Q: The target is an FlgO domain-containing protein: MEKRKLKNGRRPAVWTALAAGALSVLAGCQTTPAVPYVPPKETGVTFPTEPSETLGSLVDRMGKQLEDILDRTSGGEIGLYVAIVKYTDSGGVAHSFGRVLALKLGEKLAKTGRYHVIDPGRIHQALRQEALNQGIVDTRSVVRAARKAGADRVVLGSYTDLGPQIELNTRVIRISDGFVLGQFSEAVDRGSAIMNLIHVGP

The starting minibinder is: SEEELERRYKRLFRREMRKSEDARDDFGDNLDDPMLFVEGNRLVFIVKDNDGKEYFVFFYYDPDEDRLTPLYEVNPL

A model of the two together, with the target as the first chain:
Amino acid sequence: MEKRKLKNGRRPAVWTALAAGALSVLAGCQTTPAVPYVPPKETGVTFPTEPSETLGSLVDRMGKQLEDILDRTSGGEIGLYVAIVKYTDSGGVAHSFGRVLALKLGEKLAKTGRYHVIDPGRIHQALRQEALNQGIVDTRSVVRAARKAGADRVVLGSYTDLGPQIELNTRVIRISDGFVLGQFSEAVDRGSAIMNLIHVGP
Amino acid sequence: SEEELERRYKRLFRREMRKSEDARDDFGDNLDDPMLFVEGNRLVFIVKDNDGKEYFVFFYYDPDEDRLTPLYEVNPL
């Protein structure tokens, strides 16, 4: 597939237009406004330049920290069961972001071969049985649900919109006694394409 | 049921993506097996290209017309 030399890091408009069946648009000439003037680059502008961080890059950073906590606290045991709960915002809403992030962290953890990652459907069902509503997470209820799902560890995460950044916070909890084995924070710039995963309506 | 809705969404996804020669070339048969996340009428698909690289594809589901409208350009995962 030849690469169309469109600027701004977006996929060529072909994808956007063609999802609506715009074959005639592809055959049409695309004209740009006749304004080739490029003003001098202004100094001091703090615009994110491409490429912005992908979800995959965030998962790599967070997954490394998660693996470090789990490995350090496993006591040499292999095959511990880990449940990763969808991440939620300050209002308790997961959005697609919170669900996809948890899924991808689980995939990364499973690839190590050292942990059994509880199926997301199983932990989600257990949370529903604890009468947890979408968007509200009580730590004790999550621990009980994770125990019912057969987990030895539960990963509980949230994210907060700080304006220029989204801050993510993660805790790893041992199910046997509810002890927090470790925690970490990460940040995502608002200019990241990751923001497309956070629903803003409709 | 929720499973019937997801089957419908994936069928519509395949139909919309297969309208594009570039999508057929880049994703091939992987369009038959996307991962899907539903948030109301907002649909987030994850699909692999022929090299195994994953992409997000975003659609709005229009319940009145029973069709998908793209929300964003295709994003690499």
């Amino acid at each position: 597939m030849e690469k169309r030399k469109l600027k701004n890091g977006r996929r060529p408009a072909v994808w956007t237009a063609l999802a609506a069946g715009a074959l005639s648009v592809l055959a049409g000439c695309q004209t740009t406004p006749a304004v080739p003037y490029v003003p001098p680059k202004e100094t001091g502008v703090t615009f994110p330049t491409e490429p912005s961080e992908t979800l995959g890059s965030l998962v790599d950073r967070m997954g490394k920290q998660l693996e470090d906590i789990l490995d350090r606290t496993s006591g040499g045991e292999i095959g511990l069961y880990v449940a990763i709960v969808k991440y939620t915002d300050s209002g308790g809403v997961a959005h697609s972001f919170g669900r996809v992030l948890a899924l991808k962290l689980g995939e990364k953890l499973a690839k190590t071969g050292r942990y059994h990652v509880i199926d997301p459907g199983r932990i989600h069902q257990a949370l529903r049985q604890e009468a947890l509503n979408q968007g509200i997470v009580d730590t004790r209820s999550v621990v009980r649900a994770a125990r019912k799902a057969g987990a030895d560890r539960v990963v509980l995460g949230s994210y907060t919109d700080l304006g220029p950044q989204i801050e993510l916070n993660t805790r790893v909890i041992r199910i046997s006694d509810g002890f927090v084995l470790g925690q970490f924070s990460e940040a995502v710039d608002r200019g990241s394409a990751i923001m497309n995963l956070i629903h803003v309506g409709p | 049921s929720e499973e019937e809705l997801e089957r419908r969404y994936k069928r519509l996804f395949r139909r919309e993506m297969r309208k594009s020669e570039d999508a057929r070339d880049d994703f091939g048969d992987n369009l038959d097996d996307p991962m899907l996340f539903v948030e109301g009428n907002r649909l987030v698909f994850i699909v692999k290209d022929n090299d195994g690289k994953e992409y997000f594809v975003f659609f709005y589901y229009d319940p009145d017309e029973d069709r998908l409208t793209p929300l964003y350009e295709v994003n690499p995962l």

A: All structures and binding outcomes here are computed predictions rather than measurements.

Q: Can you tell me whether the binder mutation D22E damages the interface?

A: Asp22 has no steady target contact, and binding likely holds. The longer Glu22 reaches target Phe47, apparently too little to matter alone. The starting design remains the incumbent, the best so far.

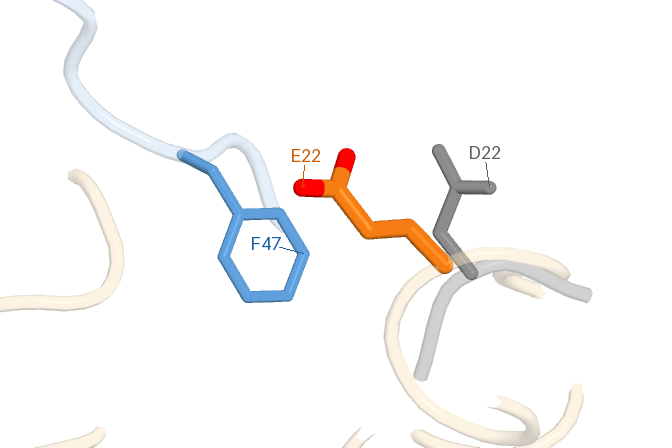
D22E beside target Phe47, with the old side chain gray, the new one orange and the target blue. Throughout, dashed lines are the polar contacts of just the one model drawn; the discussion ignores those that don't recur across predictions.

Q: Suppose E39D and E73P are introduced. What happens to binding?

A: Glu39 hydrogen-bonds to target His95 and Ser96, and Glu73 forms a salt bridge with target Arg10. Binding probably changes little, so the incumbent stays. In a shifted pose, Asp39 trades the His95 hydrogen bond for a salt bridge to target Arg99, while Pro73 meets target Phe47 and Pro48. Gains and losses may cancel.

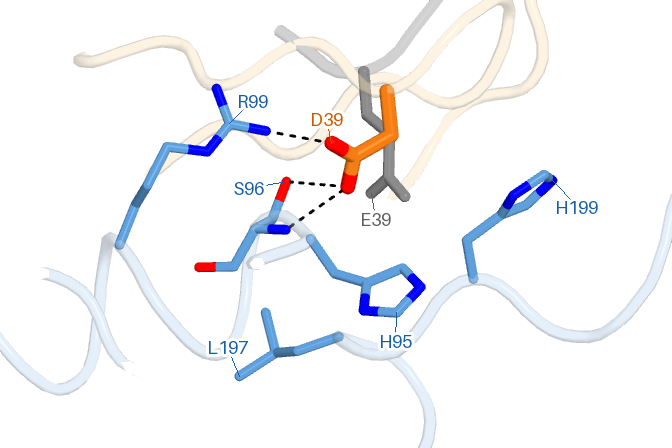
E39D among target His95, Ser96 and Arg99.

Q: Predict the consequence of E54R, Y72W and L77F for target engagement.

A: Glu54 pairs with target Lys104, which Leu77 also touches, and Tyr72 rests on target Asn196. Engagement is probably far weaker. No reliable pose emerges, so the cause is uncertain, though Arg54 would replace a salt bridge with like charges.

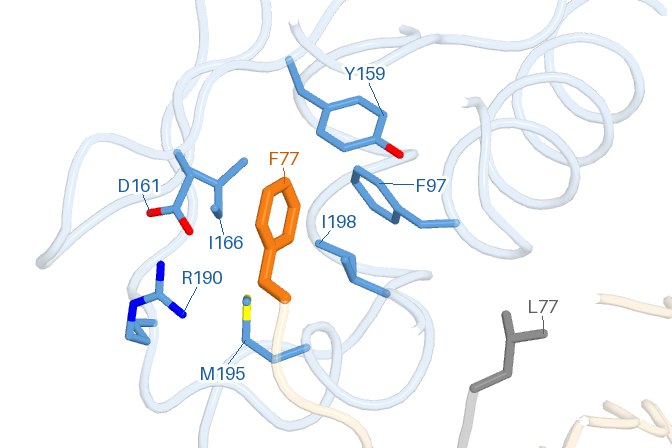
L77F overlaid on the incumbent's pose, with target Phe97, Tyr159 and Ile198.

Q: Do D22E and D26R together bring stronger binding than the incumbent's?

A: Asp22 lacks a steady partner, while Asp26 forms a salt bridge with target Arg11. Yes, stronger binding is predicted, and both mutations are kept. The pose shifts, bringing binder Glu22, Ala23 and Arg26 against target Phe47, though binder Asn75 loses its hydrogen bond to target Asn196. Since D22E alone changes little, D26R seems to be needed, perhaps to help bury the aromatic ring.

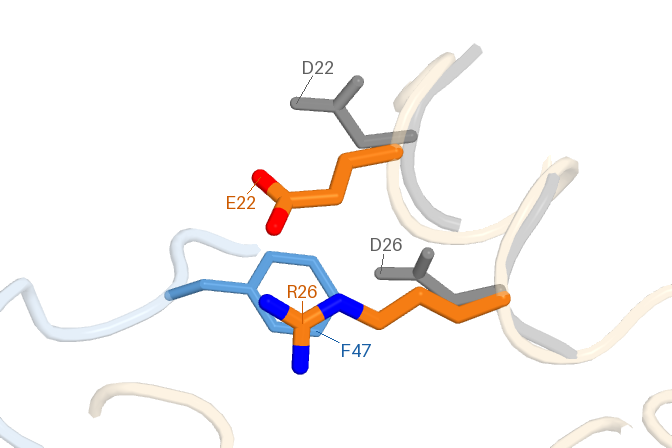
D26R and D22E around target Phe47.

Q: Would F58V damage the interface?

A: Phe58 lies against target Asn196 and Leu197. No, binding likely benefits greatly, making this the incumbent. Val58 only grazes Asn196, but binder Phe56 now reaches that residue, leaving target Val100, and binder Leu77 gains a backbone hydrogen bond with target Leu55. The smaller side chain, well suited to a strand, may let its neighbors settle closer.

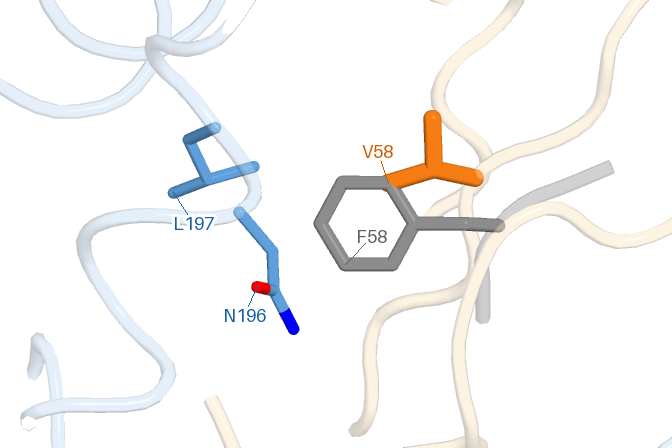
F58V near target Asn196 and Leu197.

Q: What happens if A23K, Y72F and N75H go in together?

A: Ala23, Tyr72 and Asn75 touch target Phe47, Asn196 and Ala193, respectively. Binding probably weakens sharply. Phe72 and His75 keep those partners, but the pose shifts, Lys23 meets target Gly44 and Val45, and binder Glu22 and Phe27 lose Phe47. Disrupted packing around that ring is a plausible cause, though no mutation is isolated.

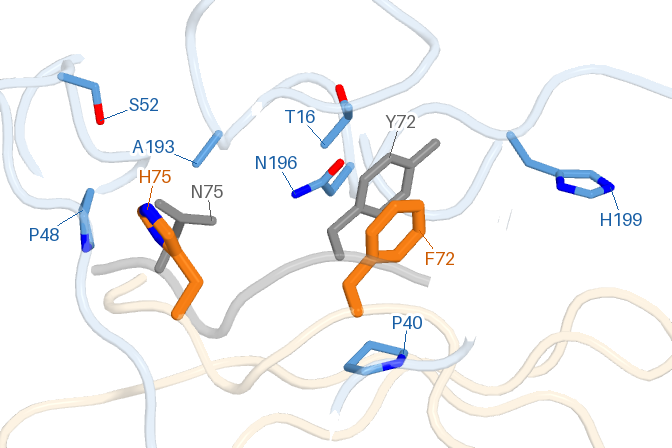
Y72F and N75H with target Pro48, Ala193 and Asn196.

Q: What do you predict for engagement with K19H and L77V?

A: Lys19 brushes target Thr43 and Gly44. The terminal Leu77 touches target Leu55 and Lys104 and makes backbone hydrogen bonds with Leu55 and Gly56. Engagement is probably weaker. His19 stays marginal, Val77 loses the Leu55 hydrogen bond, and binder Phe56 leaves target Asn196. Valine may seat the tail less well, although either mutation could contribute.

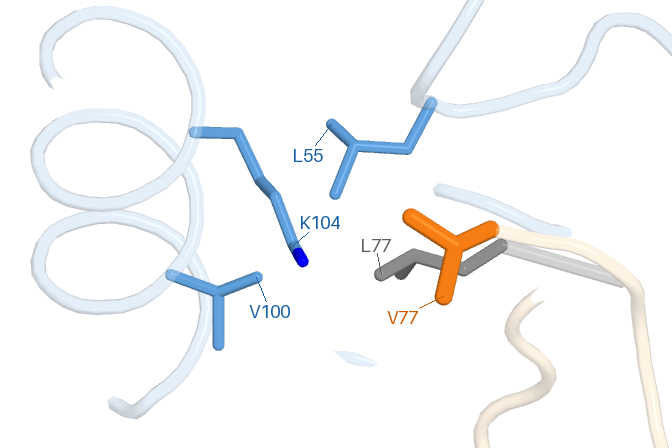
L77V with target Leu55, Val100 and Lys104.

Q: Does R26M bind more strongly than the incumbent?

A: Arg26, in the second helix, lies against target Phe47. No, predicted binding is about the same, so arginine stays. Methionine covers the same ring, suggesting that packing matters more here than positive charge.

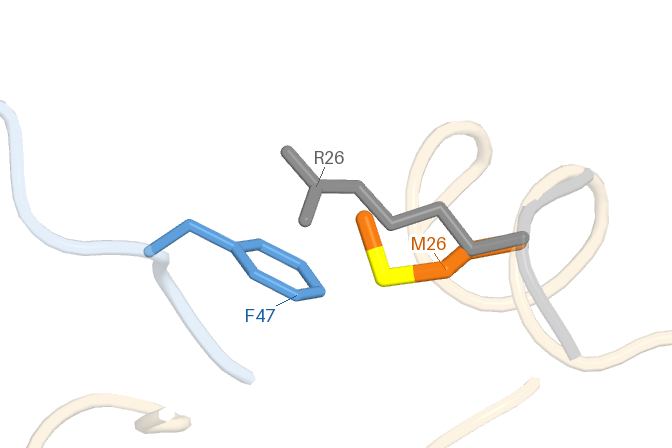
R26M beside target Phe47.

Q: Can you tell me whether P70Y with P76Y harms the interface?

A: Pro70 sits against target Val45, and Pro76 skims target Thr54. Yes, binding likely suffers badly. The binder cannot be placed with confidence, so contacts offer no explanation. Added bulk or lost backbone rigidity could be responsible.

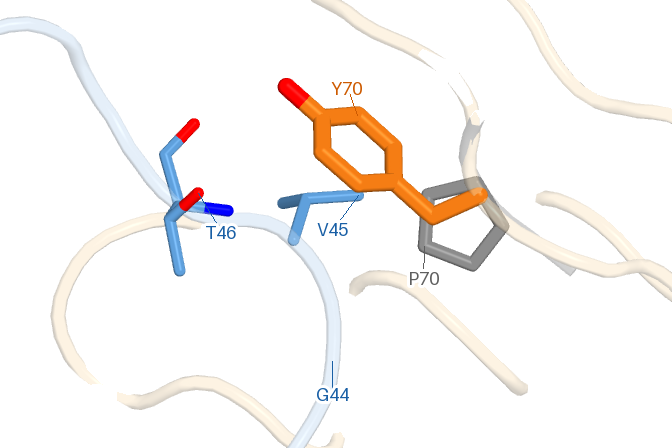
P70Y overlaid on the incumbent's pose, by target Gly44, Val45 and Thr46.

Q: Suppose the binder carries Y55W. How does binding respond?

A: Tyr55, on the third strand, has no lasting target contact. Binding likely improves, and the mutation is carried forward. The pose shifts and Trp55 joins the group around target Phe47, its larger ring presumably spanning a gap that tyrosine cannot.

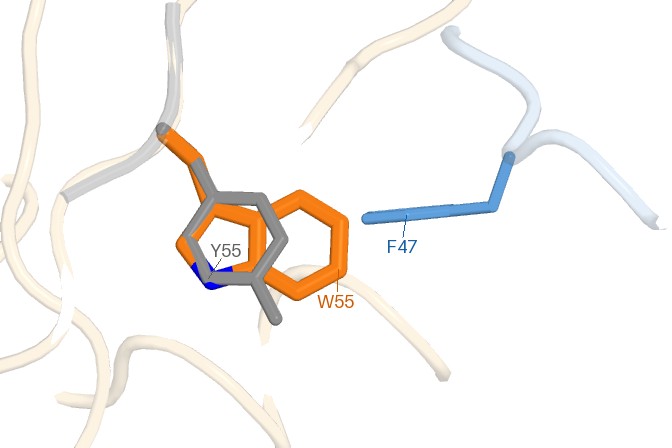
Y55W beside target Phe47.

Q: Predict how E73F affects engagement.

A: In the incumbent, loop residue Glu73 lies along target Thr46, Phe47 and Pro48. Engagement probably weakens. Phe73 touches the same residues, so the contacts do not explain the decline.

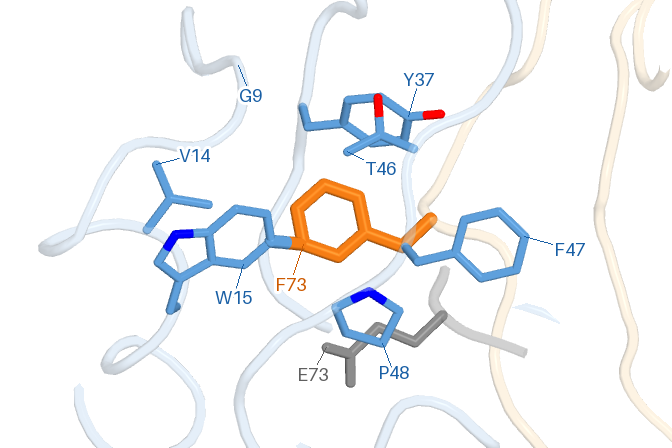
E73F with target Thr46, Phe47 and Pro48.

Q: Do R26E and F27H strengthen binding over the incumbent's?

A: Arg26 and Phe27 both press on target Phe47. No, modelled binding weakens. Glu26 has no steady contact and His27 scarcely reaches the ring, so the pair probably leaves Phe47 less buried.

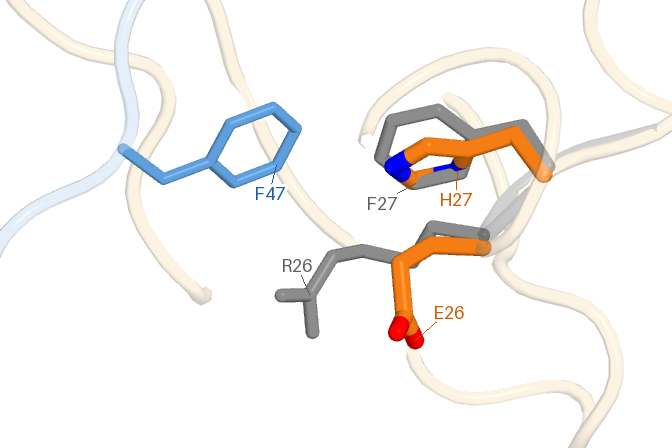
R26E and F27H around target Phe47.

Q: Is Y72N damaging to the interface?

A: Tyr72 rests on target Asn196. No, binding likely holds, and the incumbent is unchanged. Asn72 keeps that contact, suggesting that the aromatic ring is dispensable.

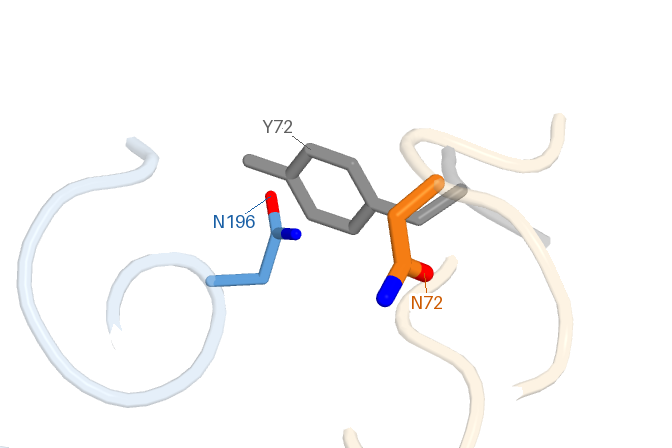
Y72N beside target Asn196.

Q: What would F59L do to binding?

A: Phe59, on the third strand, contacts target Val45. Binding would probably weaken. Leu59 loses that contact and the pose shifts. New hydrogen bonds form elsewhere, but binder Met17 and Ala23 come away from target Val45 and Phe47, and the lost nonpolar packing seems to count for more.

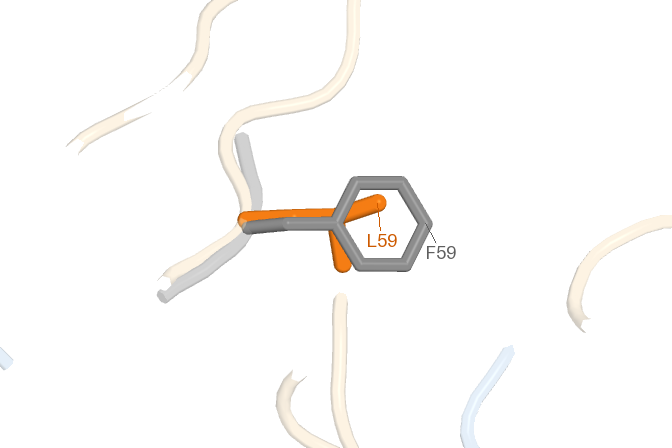
F59L, with the old binder laid onto the new pose.

Q: What consequence do you expect from S20Y, W55V and L77S?

A: Ser20 lightly touches target Thr43, Val45 and Phe47, Trp55 covers Phe47, and Leu77 holds target Leu55 and Gly56. Engagement is probably much weaker. There is no dependable pose to inspect, but shrinking two hydrophobic contacts while enlarging a loop residue could both loosen and crowd the interface.

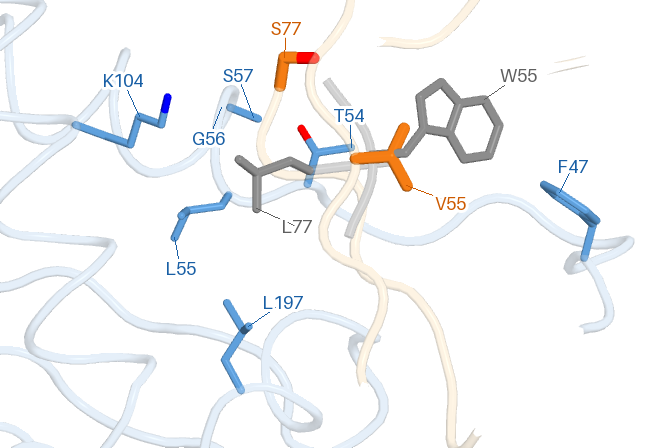
L77S and W55V overlaid on the incumbent's pose, with target Phe47, Leu55 and Gly56.

Q: Does combining F27W and N75Y give stronger binding than the incumbent's?

A: Phe27 meets target Phe47, and Asn75 meets target Ala193. No, predicted binding falls steeply. The pose is too uncertain to read, though the larger rings may not fit.

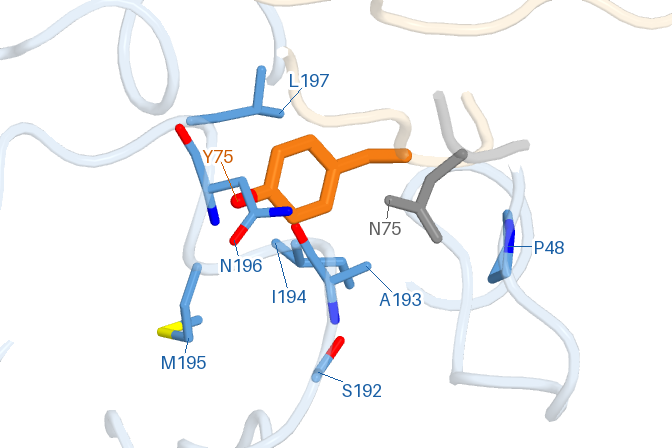
N75Y overlaid on the incumbent's pose, near target Pro48, Ala193 and Asn196.

Q: Would E21R, V44T and Y72S damage the interface?

A: Glu21 has no steady target contact, Val44 on the second strand touches target Ser96 and Leu197, and Tyr72 touches target Asn196. No, binding likely benefits, and all three join the incumbent. Arg21 still has no partner, Ser72 keeps Asn196, and Thr44 hydrogen-bonds to Ser96. Adding a hydroxyl to a valine-like shape plausibly helps, but the trial does not isolate it.

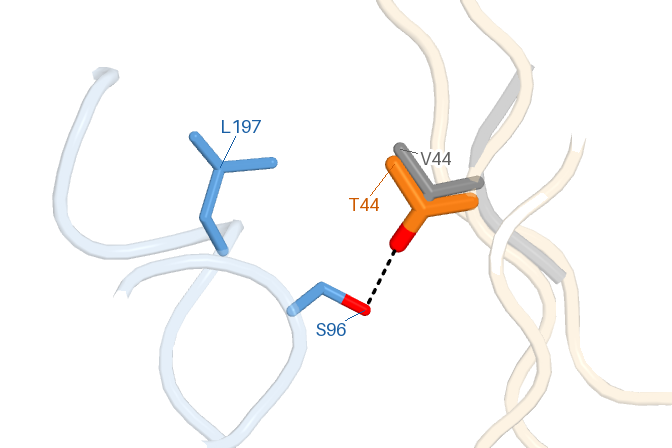
V44T with target Ser96 and Leu197.

Q: Suppose M35E and N75L are introduced. What happens?

A: Met35, on the first strand, lies against target Leu103, and Asn75 against target Ala193. Binding probably weakens greatly. Glu35 hardly reaches Leu103. Leu75 adds target Pro48 and Asn196, while binder Val58 loses Asn196 and binder Glu73 loses target Phe47. A charge facing leucine, a disturbed loop or both may be responsible.

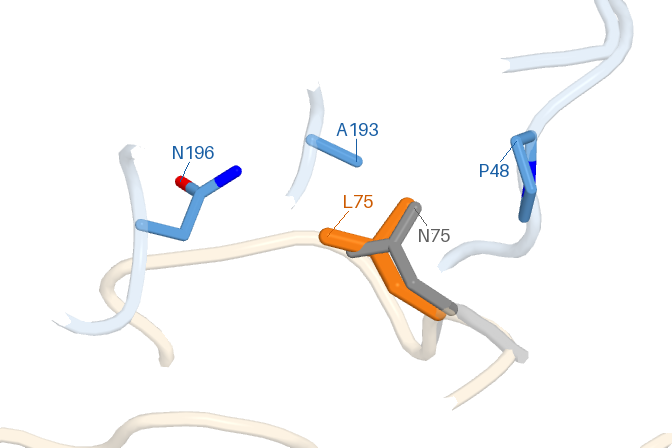
N75L among target Pro48, Ala193 and Asn196.

Q: Which design ranks best overall?

A: The one carrying E21R, D22E, D26R, V44T, Y55W, F58V and Y72S. It has a confidently modelled interface and is predicted to bind far better than the start: SEEELERRYKRLFRREMRKSREARDRFGDNLDDPMLFVEGNRLTFIVKDNDGKEWFVVFYYDPDEDRLTPLSEVNPL

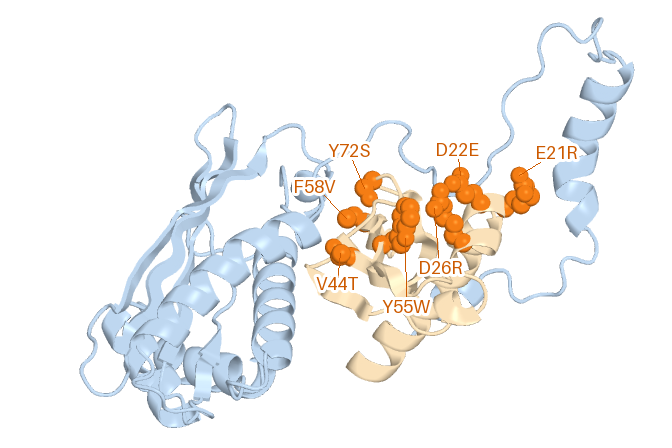
The final complex, with the target pale blue, the binder pale orange and side chains that differ from the start as orange spheres.

Q: What does this target want from a binder?

A: The predictions favor enclosing the nonpolar side chains of a target loop. Target Phe47 is surrounded by binder Glu22, Ala23, Arg26, Phe27, Trp55, Glu73 and Val74. Arginine or methionine serves at 26, and tryptophan is preferred to tyrosine at 55. Target Val45 is covered by binder Met17, Phe59, Pro70 and Val74, with phenylalanine preferred to leucine at 59.

Along the target's helices, they favor hydrophobic binder residues at 35, 37, 46 and 56 against target Val100, Leu103 and Leu197, with a small valine at 58. Polar contacts border this patch: binder Glu39 and Thr44 with target Ser96, binder Arg42 with the backbone of target Asn196, and binder Glu54 with target Lys104. Binder Leu77 pairs its backbone with target Leu55 and Gly56, while position 72 accepts small polar residues.

The predictions disfavor adding bulk indiscriminately, as with phenylalanine at binder position 58 or 73. Lysine at 23, glutamate at 35, arginine at 54 and replacements at 27, 70, 75, 76 or 77 also merit caution, although that evidence comes only from combined mutations.